Review of nanobody variants against a Bacillales HTH tetR-type domain-containing protein

Target sequence: MSPRVSKEHLKQRRADILEAARQVFIEHGYEHTTMKHVMEAADVSRGGLYQYFSNKEDLFEALLEEGLTEETEDSLEKVESYWSLLMQLLFGEDGSPDTEMDPLAPSKLEFFITGRNDERRRAYGEKRYEMGLRIYDDLIKRGQKSGEFSDRYDSELVARSIITFIDGLALDHAILPDEKVKLKEQSALFVDYLKMALDVSSS

Starting nanobody, numbered sequentially along the chain: QVQLQESGGGLVEAGGSLRLSCLGSGLISRFFTMGWFRQAPGKEREFVASISFLGGRINYADSVKGRFTISRDNAKNTVYLQMSSLKPEDTAVYYCAGRRRSGERVWGQGTQVTVSS

All structures and binding changes described here were computed, not measured.

1. All told, the R100Q/R101K variant was predicted to bind more weakly than the starting design, the initial reference. The two CDR3 arginines had lain loosely near target residues including the acidic E73, D74 and D138. Losing a positive charge there may have mattered, but the variant's placement was too uncertain to tell.

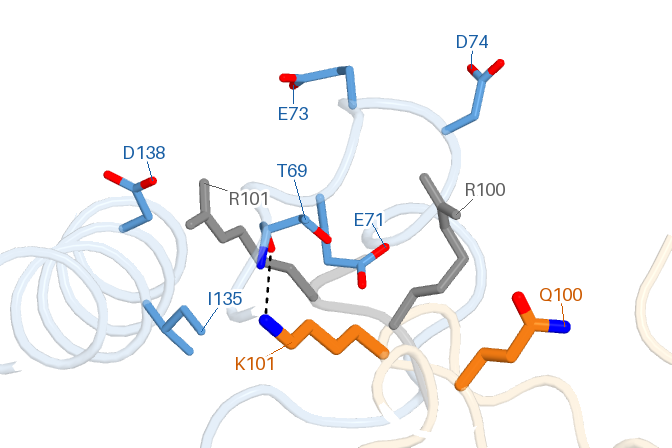
R100Q/R101K near target E73, D74 and D138, with old side chains in gray, new ones in orange and target residues in blue. In every panel, a dashed line is a polar contact in that particular model; the discussion ignores those that don't recur across predictions.

2. With R57Y/I58Y in CDR2, the binder was expected to fall far short of the reference. R57 had touched target F91, T99 and L183 and hydrogen-bonded to T99 and S187, while I58 paired backbones with target E100. Two adjacent rings may have crowded this segment, though no reliable complex emerged.

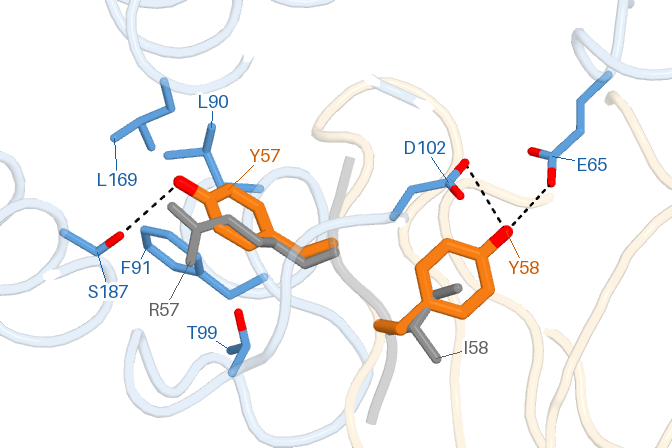
R57Y/I58Y with target F91, T99, D102 and S187.

3. The CDR3 pair R99Y/R100L was classed as strongly affinity-reducing in the model. R99 had formed a hydrogen bond with target Q88 and a salt bridge with E93, whereas R100 made only glancing contact. The variant could not be placed with confidence, but tyrosine cannot supply that salt bridge, making position 99 the likelier cause.

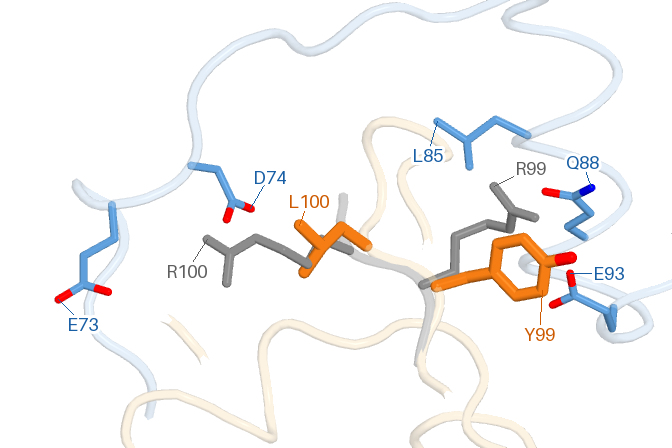
R99Y/R100L laid onto the earlier design's pose, with target D74, Q88 and E93.

4. When it came to S52A/R57F in CDR2, predicted binding improved, and the variant became the reference. A52 gave up serine's hydrogen bond to the target L89 backbone but stayed against F91. F57 traded arginine's hydrogen bonds for a largely nonpolar setting among target L90, F91, T99, M101 and L169. That plausibly suited a phenyl ring, although neither replacement was tried alone.

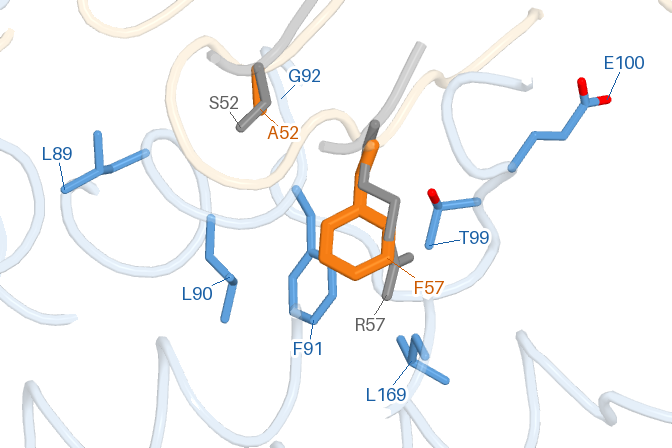
S52A/R57F with target L89, L90, F91, T99 and L169.

5. The binder was altered by F32L/R105Q. Its modelled grip tightened, and both replacements were carried forward. In CDR1, L32 kept phenylalanine's contacts with target L89 and I135. In CDR3, Q105 exchanged a salt bridge to target E93 for a hydrogen bond, and binder R101 gained a salt bridge to target D138. These modest shifts did not reveal which replacement helped.

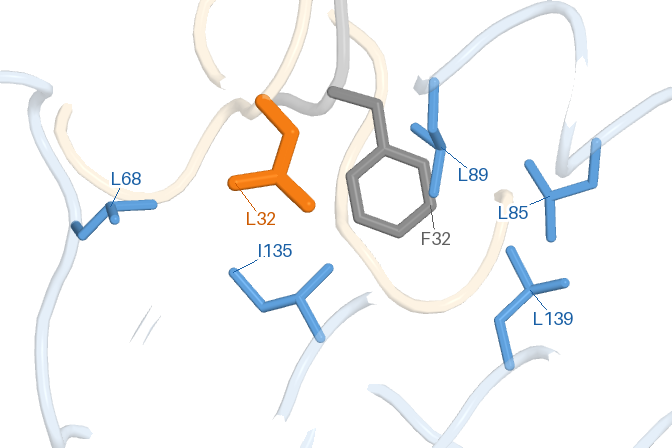
F32L with target L85, L89 and I135.

6. Overall, the S102D/Q105Y variant in CDR3 was predicted to bind much more weakly. Binder residue 102 loosened its contact with target S75. Y105 still hydrogen-bonded to target E93, but binder T33 no longer did, and L32 lost target I135. Added negative charge near an acidic surface, or the ring's bulk, may have been responsible.

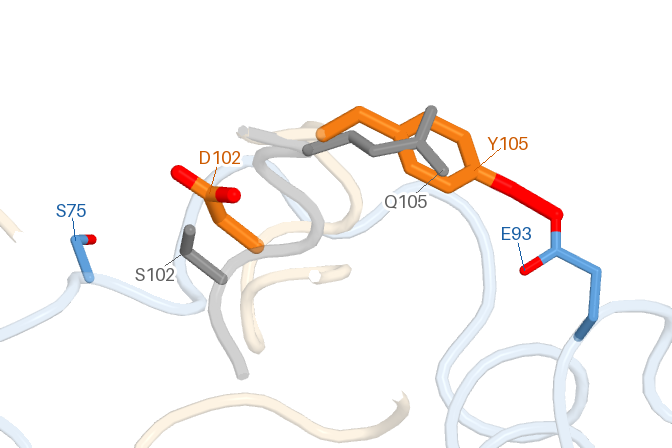
S102D/Q105Y with target S75 and E93, the old binder laid onto the new pose.

7. As long as it carried L54F/F57V, the binder was expected to trail the reference badly. In CDR2, L54 had rested against target I135 and Y136, and F57 had occupied the site around F91. No dependable pose was obtained. Valine may have underfilled one site, or phenylalanine overfilled the other.

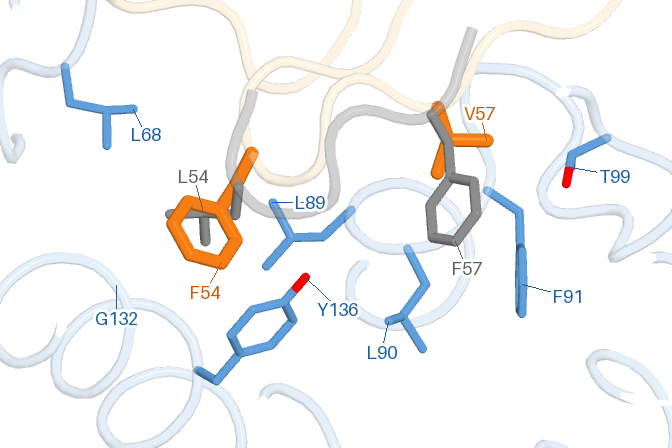
L54F/F57V with target L90, F91, T99 and Y136.

8. F57W alone fell in the strongly affinity-reducing class, as computed. Tryptophan kept all of phenylalanine's partners, reached target E100 and L183, and hydrogen-bonded to the L90 backbone. However, binder A52 lost target F91, L32 lost I135 and T33 lost L89. The larger ring seemingly gained its contacts by unseating other binder residues.

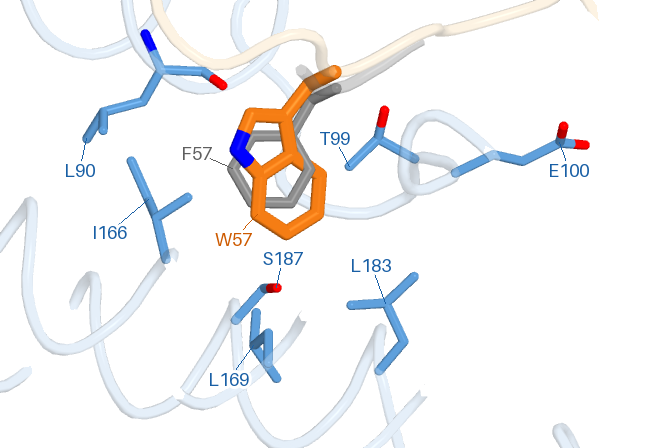
F57W with target L90, T99, E100, L169 and L183.

9. As for R30L/L32F in CDR1, predicted binding got worse. Position 30 only grazed target T69 and E71 with either side chain. The restored F32 met target L89 and I135 as leucine had, but binder T33 lost L89. This fitted a preference for leucine at 32, though removing a positive charge near E71 could also explain it.

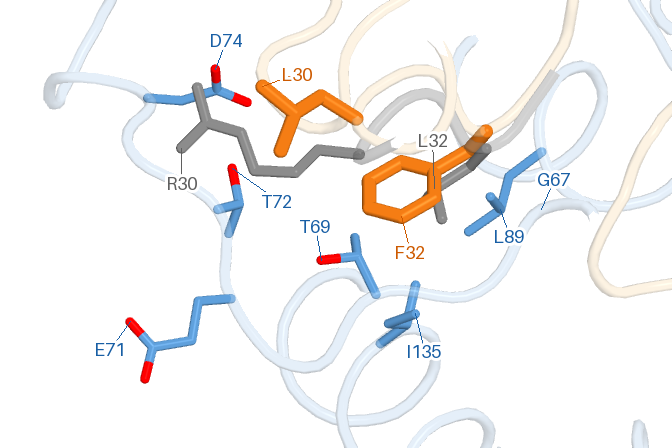
R30L/L32F with target T69, E71, L89 and I135.

10. The replacements S29K/S50R loosened the binder's computed grip considerably. In CDR1, K29 turned a marginal contact into a salt bridge and backbone hydrogen bond with target E70. In CDR2, R50 lost serine's hydrogen bond to the target E93 backbone, and binder T33, F37 and R99 each lost an interaction with E93. A long arginine probably disrupted that cluster, outweighing any gain at 29.

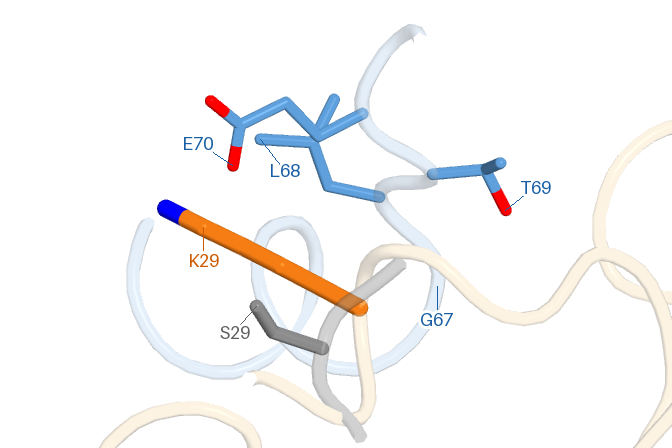
S29K with target G67, L68, T69 and E70.

11. Taken together, R99L/S102Y gave far weaker predicted binding. R99 had engaged target Q88, L89 and E93, and S102 had touched target S75. The new arrangement was unresolved, but leucine can make neither of arginine's polar interactions. Tyrosine's share of the loss was unknown.

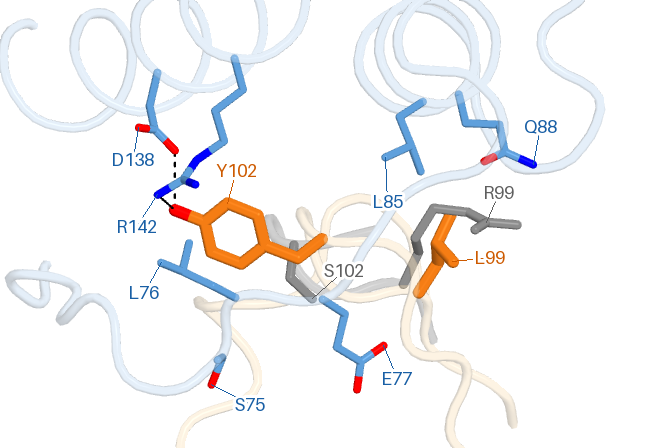
R99L/S102Y with target S75, L85 and Q88.

12. With R101I in CDR3, the binder was expected to underperform the reference. Arginine had lain against target I135 and formed a salt bridge with D138. Isoleucine lost the bridge and only brushed I135 and nearby residues, suggesting that this position benefited from reach and charge.

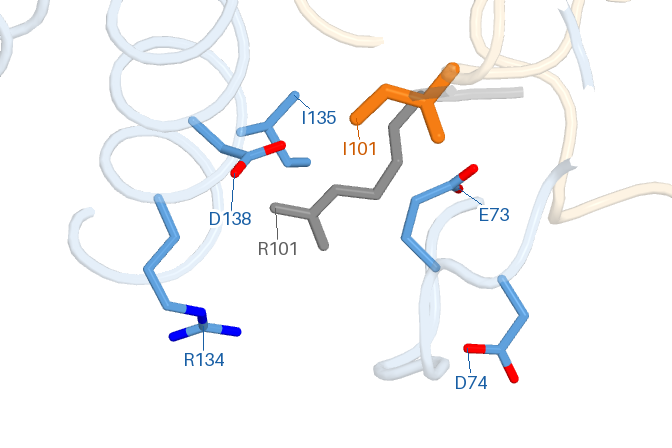
R101I with target E73, I135 and D138.

13. The model classed R99K/S102N as strongly affinity-reducing. Although still positive, K99 made only faint contact with target Q88 and E93, and N102 sat loosely near target S75. Binder T33 also lost its hydrogen bond to E93, so the damage appeared to extend into CDR1.

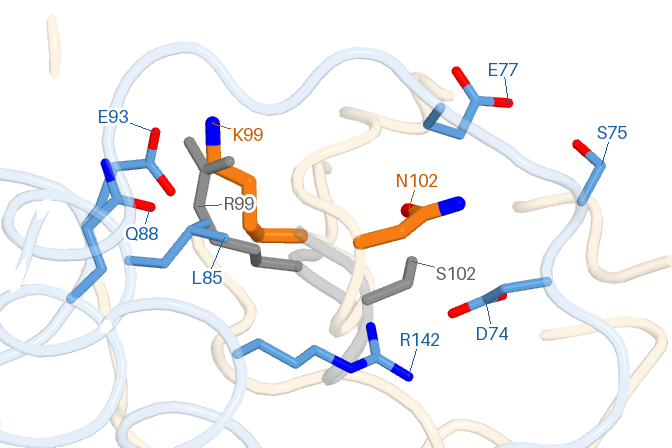
R99K/S102N with target S75, Q88 and E93.

14. In the case of L32R/G55L, predicted binding became much worse, and the pose was uncertain. L32 had sat against the hydrophobic target residues L89 and I135, a poor setting for a charge. G55, in CDR2, had lain close to target L90, M101, Y136 and I166, where leucine may have been too large. Either could explain the result.

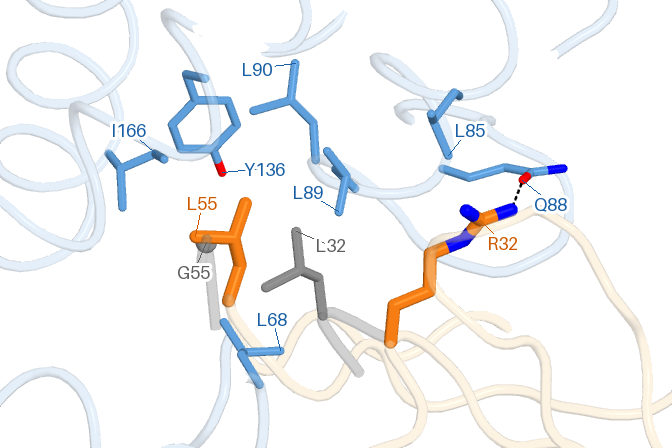
L32R/G55L with target L89, L90, Y136 and I166.

15. The binder received F57Y, and its modelled hold weakened greatly. Tyrosine kept target L90, F91 and T99, touched L183 and hydrogen-bonded to S187, but lost M101 and L169. The hydroxyl apparently drew the ring away from those nonpolar partners. As with tryptophan, a new hydrogen bond did not compensate.

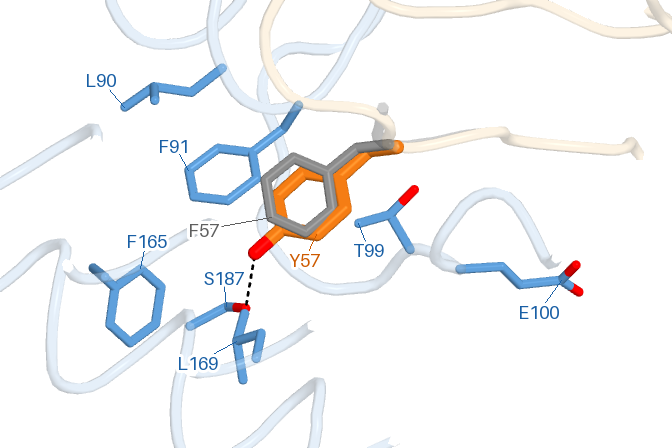
F57Y with target L90, F91, T99, L169 and S187.

16. On its own, R99K was predicted to bind far more weakly. Lysine still touched target Q88 but lost the hydrogen bond to it, the contact with L89 and the salt bridge to E93. Charge alone was therefore insufficient, and arginine's longer, branched end was probably needed to engage Q88 and E93 together.

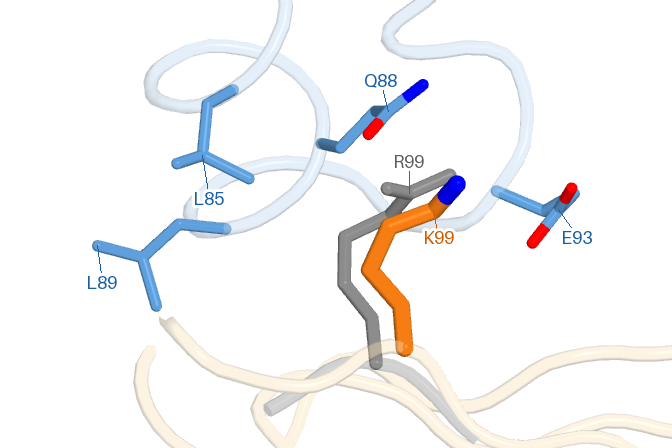
R99K with target L85, Q88, L89 and E93.

17. With G55T, the binder was expected to outbind the reference, and the replacement was kept. Where glycine had made little contact, threonine hydrogen-bonded to the target L90 backbone and nestled against L90 and I166. Nearby contacts shifted, with binder F57 giving up L90 and L54 gaining L89. A compact side chain offering both a hydroxyl and a methyl seemed well matched to this gap.

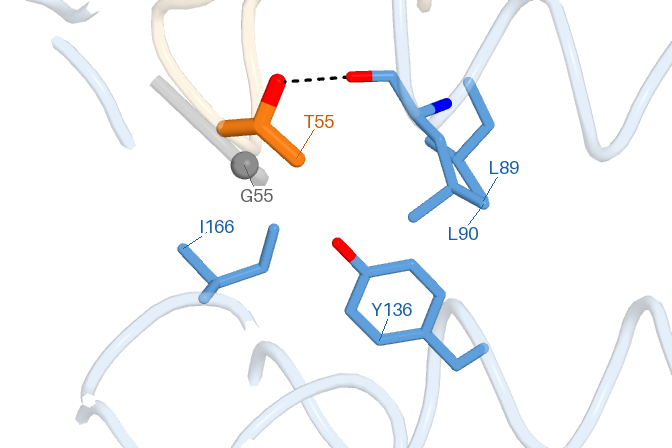
G55T with target L89, L90, Y136 and I166.

18. I28L/I58L was classed as about affinity-neutral in the prediction and was not adopted. Position 28 in CDR1 had no consistent target contact before or after. Position 58 kept its backbone hydrogen bond with target E100, an interaction either side chain could plausibly support.

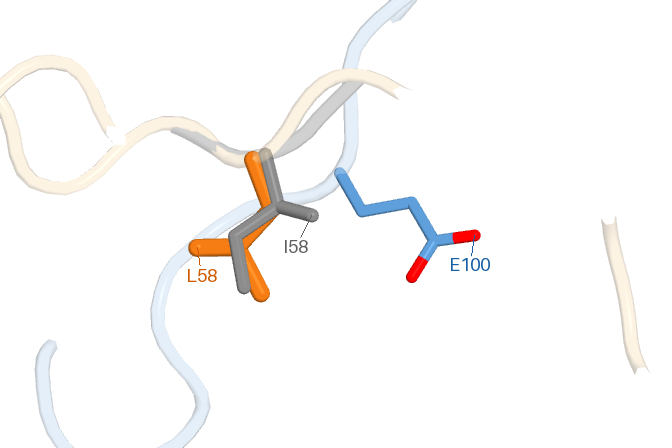
I58L with target E100.

The best design was variant 17, carrying F32L/S52A/G55T/R57F/R105Q. It was predicted to bind far better than the start, with a confidently modelled interface.

Final sequence: QVQLQESGGGLVEAGGSLRLSCLGSGLISRFLTMGWFRQAPGKEREFVASIAFLTGFINYADSVKGRFTISRDNAKNTVYLQMSSLKPEDTAVYYCAGRRRSGEQVWGQGTQVTVSS

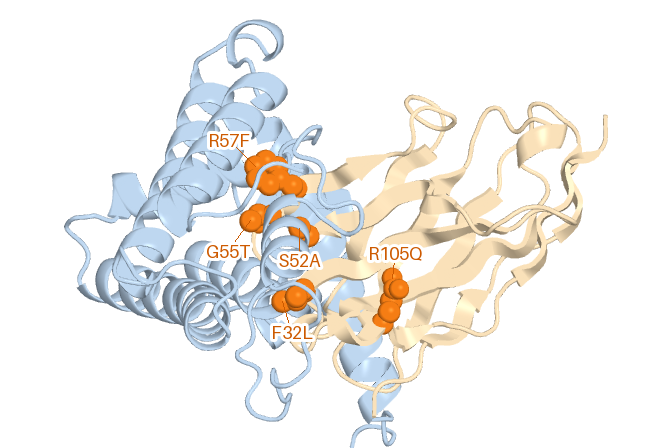
The whole final complex, with the target in pale blue, the binder in pale orange and side chains that differ from the start as orange spheres.

The predictions favored a closely fitted, mostly hydrophobic CDR2. Binder position 57 did best with phenylalanine among target F91, M101, I166 and L169, and position 55 with threonine at the L90 backbone. L54 and L32 covered the target surface around L89, A52 met F91, and the backbone of residue 58 paired with target E100. A52, L32 and Q105 each arrived as part of a pair, so their individual value remained uncertain.

The polar side of the interface centered on target E93, which was engaged by binder T33, S50, R99 and Q105. Arginine at 99 was strongly favored, even over lysine, and arginine at 101 was preferred to isoleucine. The predictions argued against enlarging or hydroxylating the ring at 57 and, less directly, against bulk at 50, charge at 32 and an acid at binder position 102. Extra contacts tended not to pay when they came at the expense of existing ones.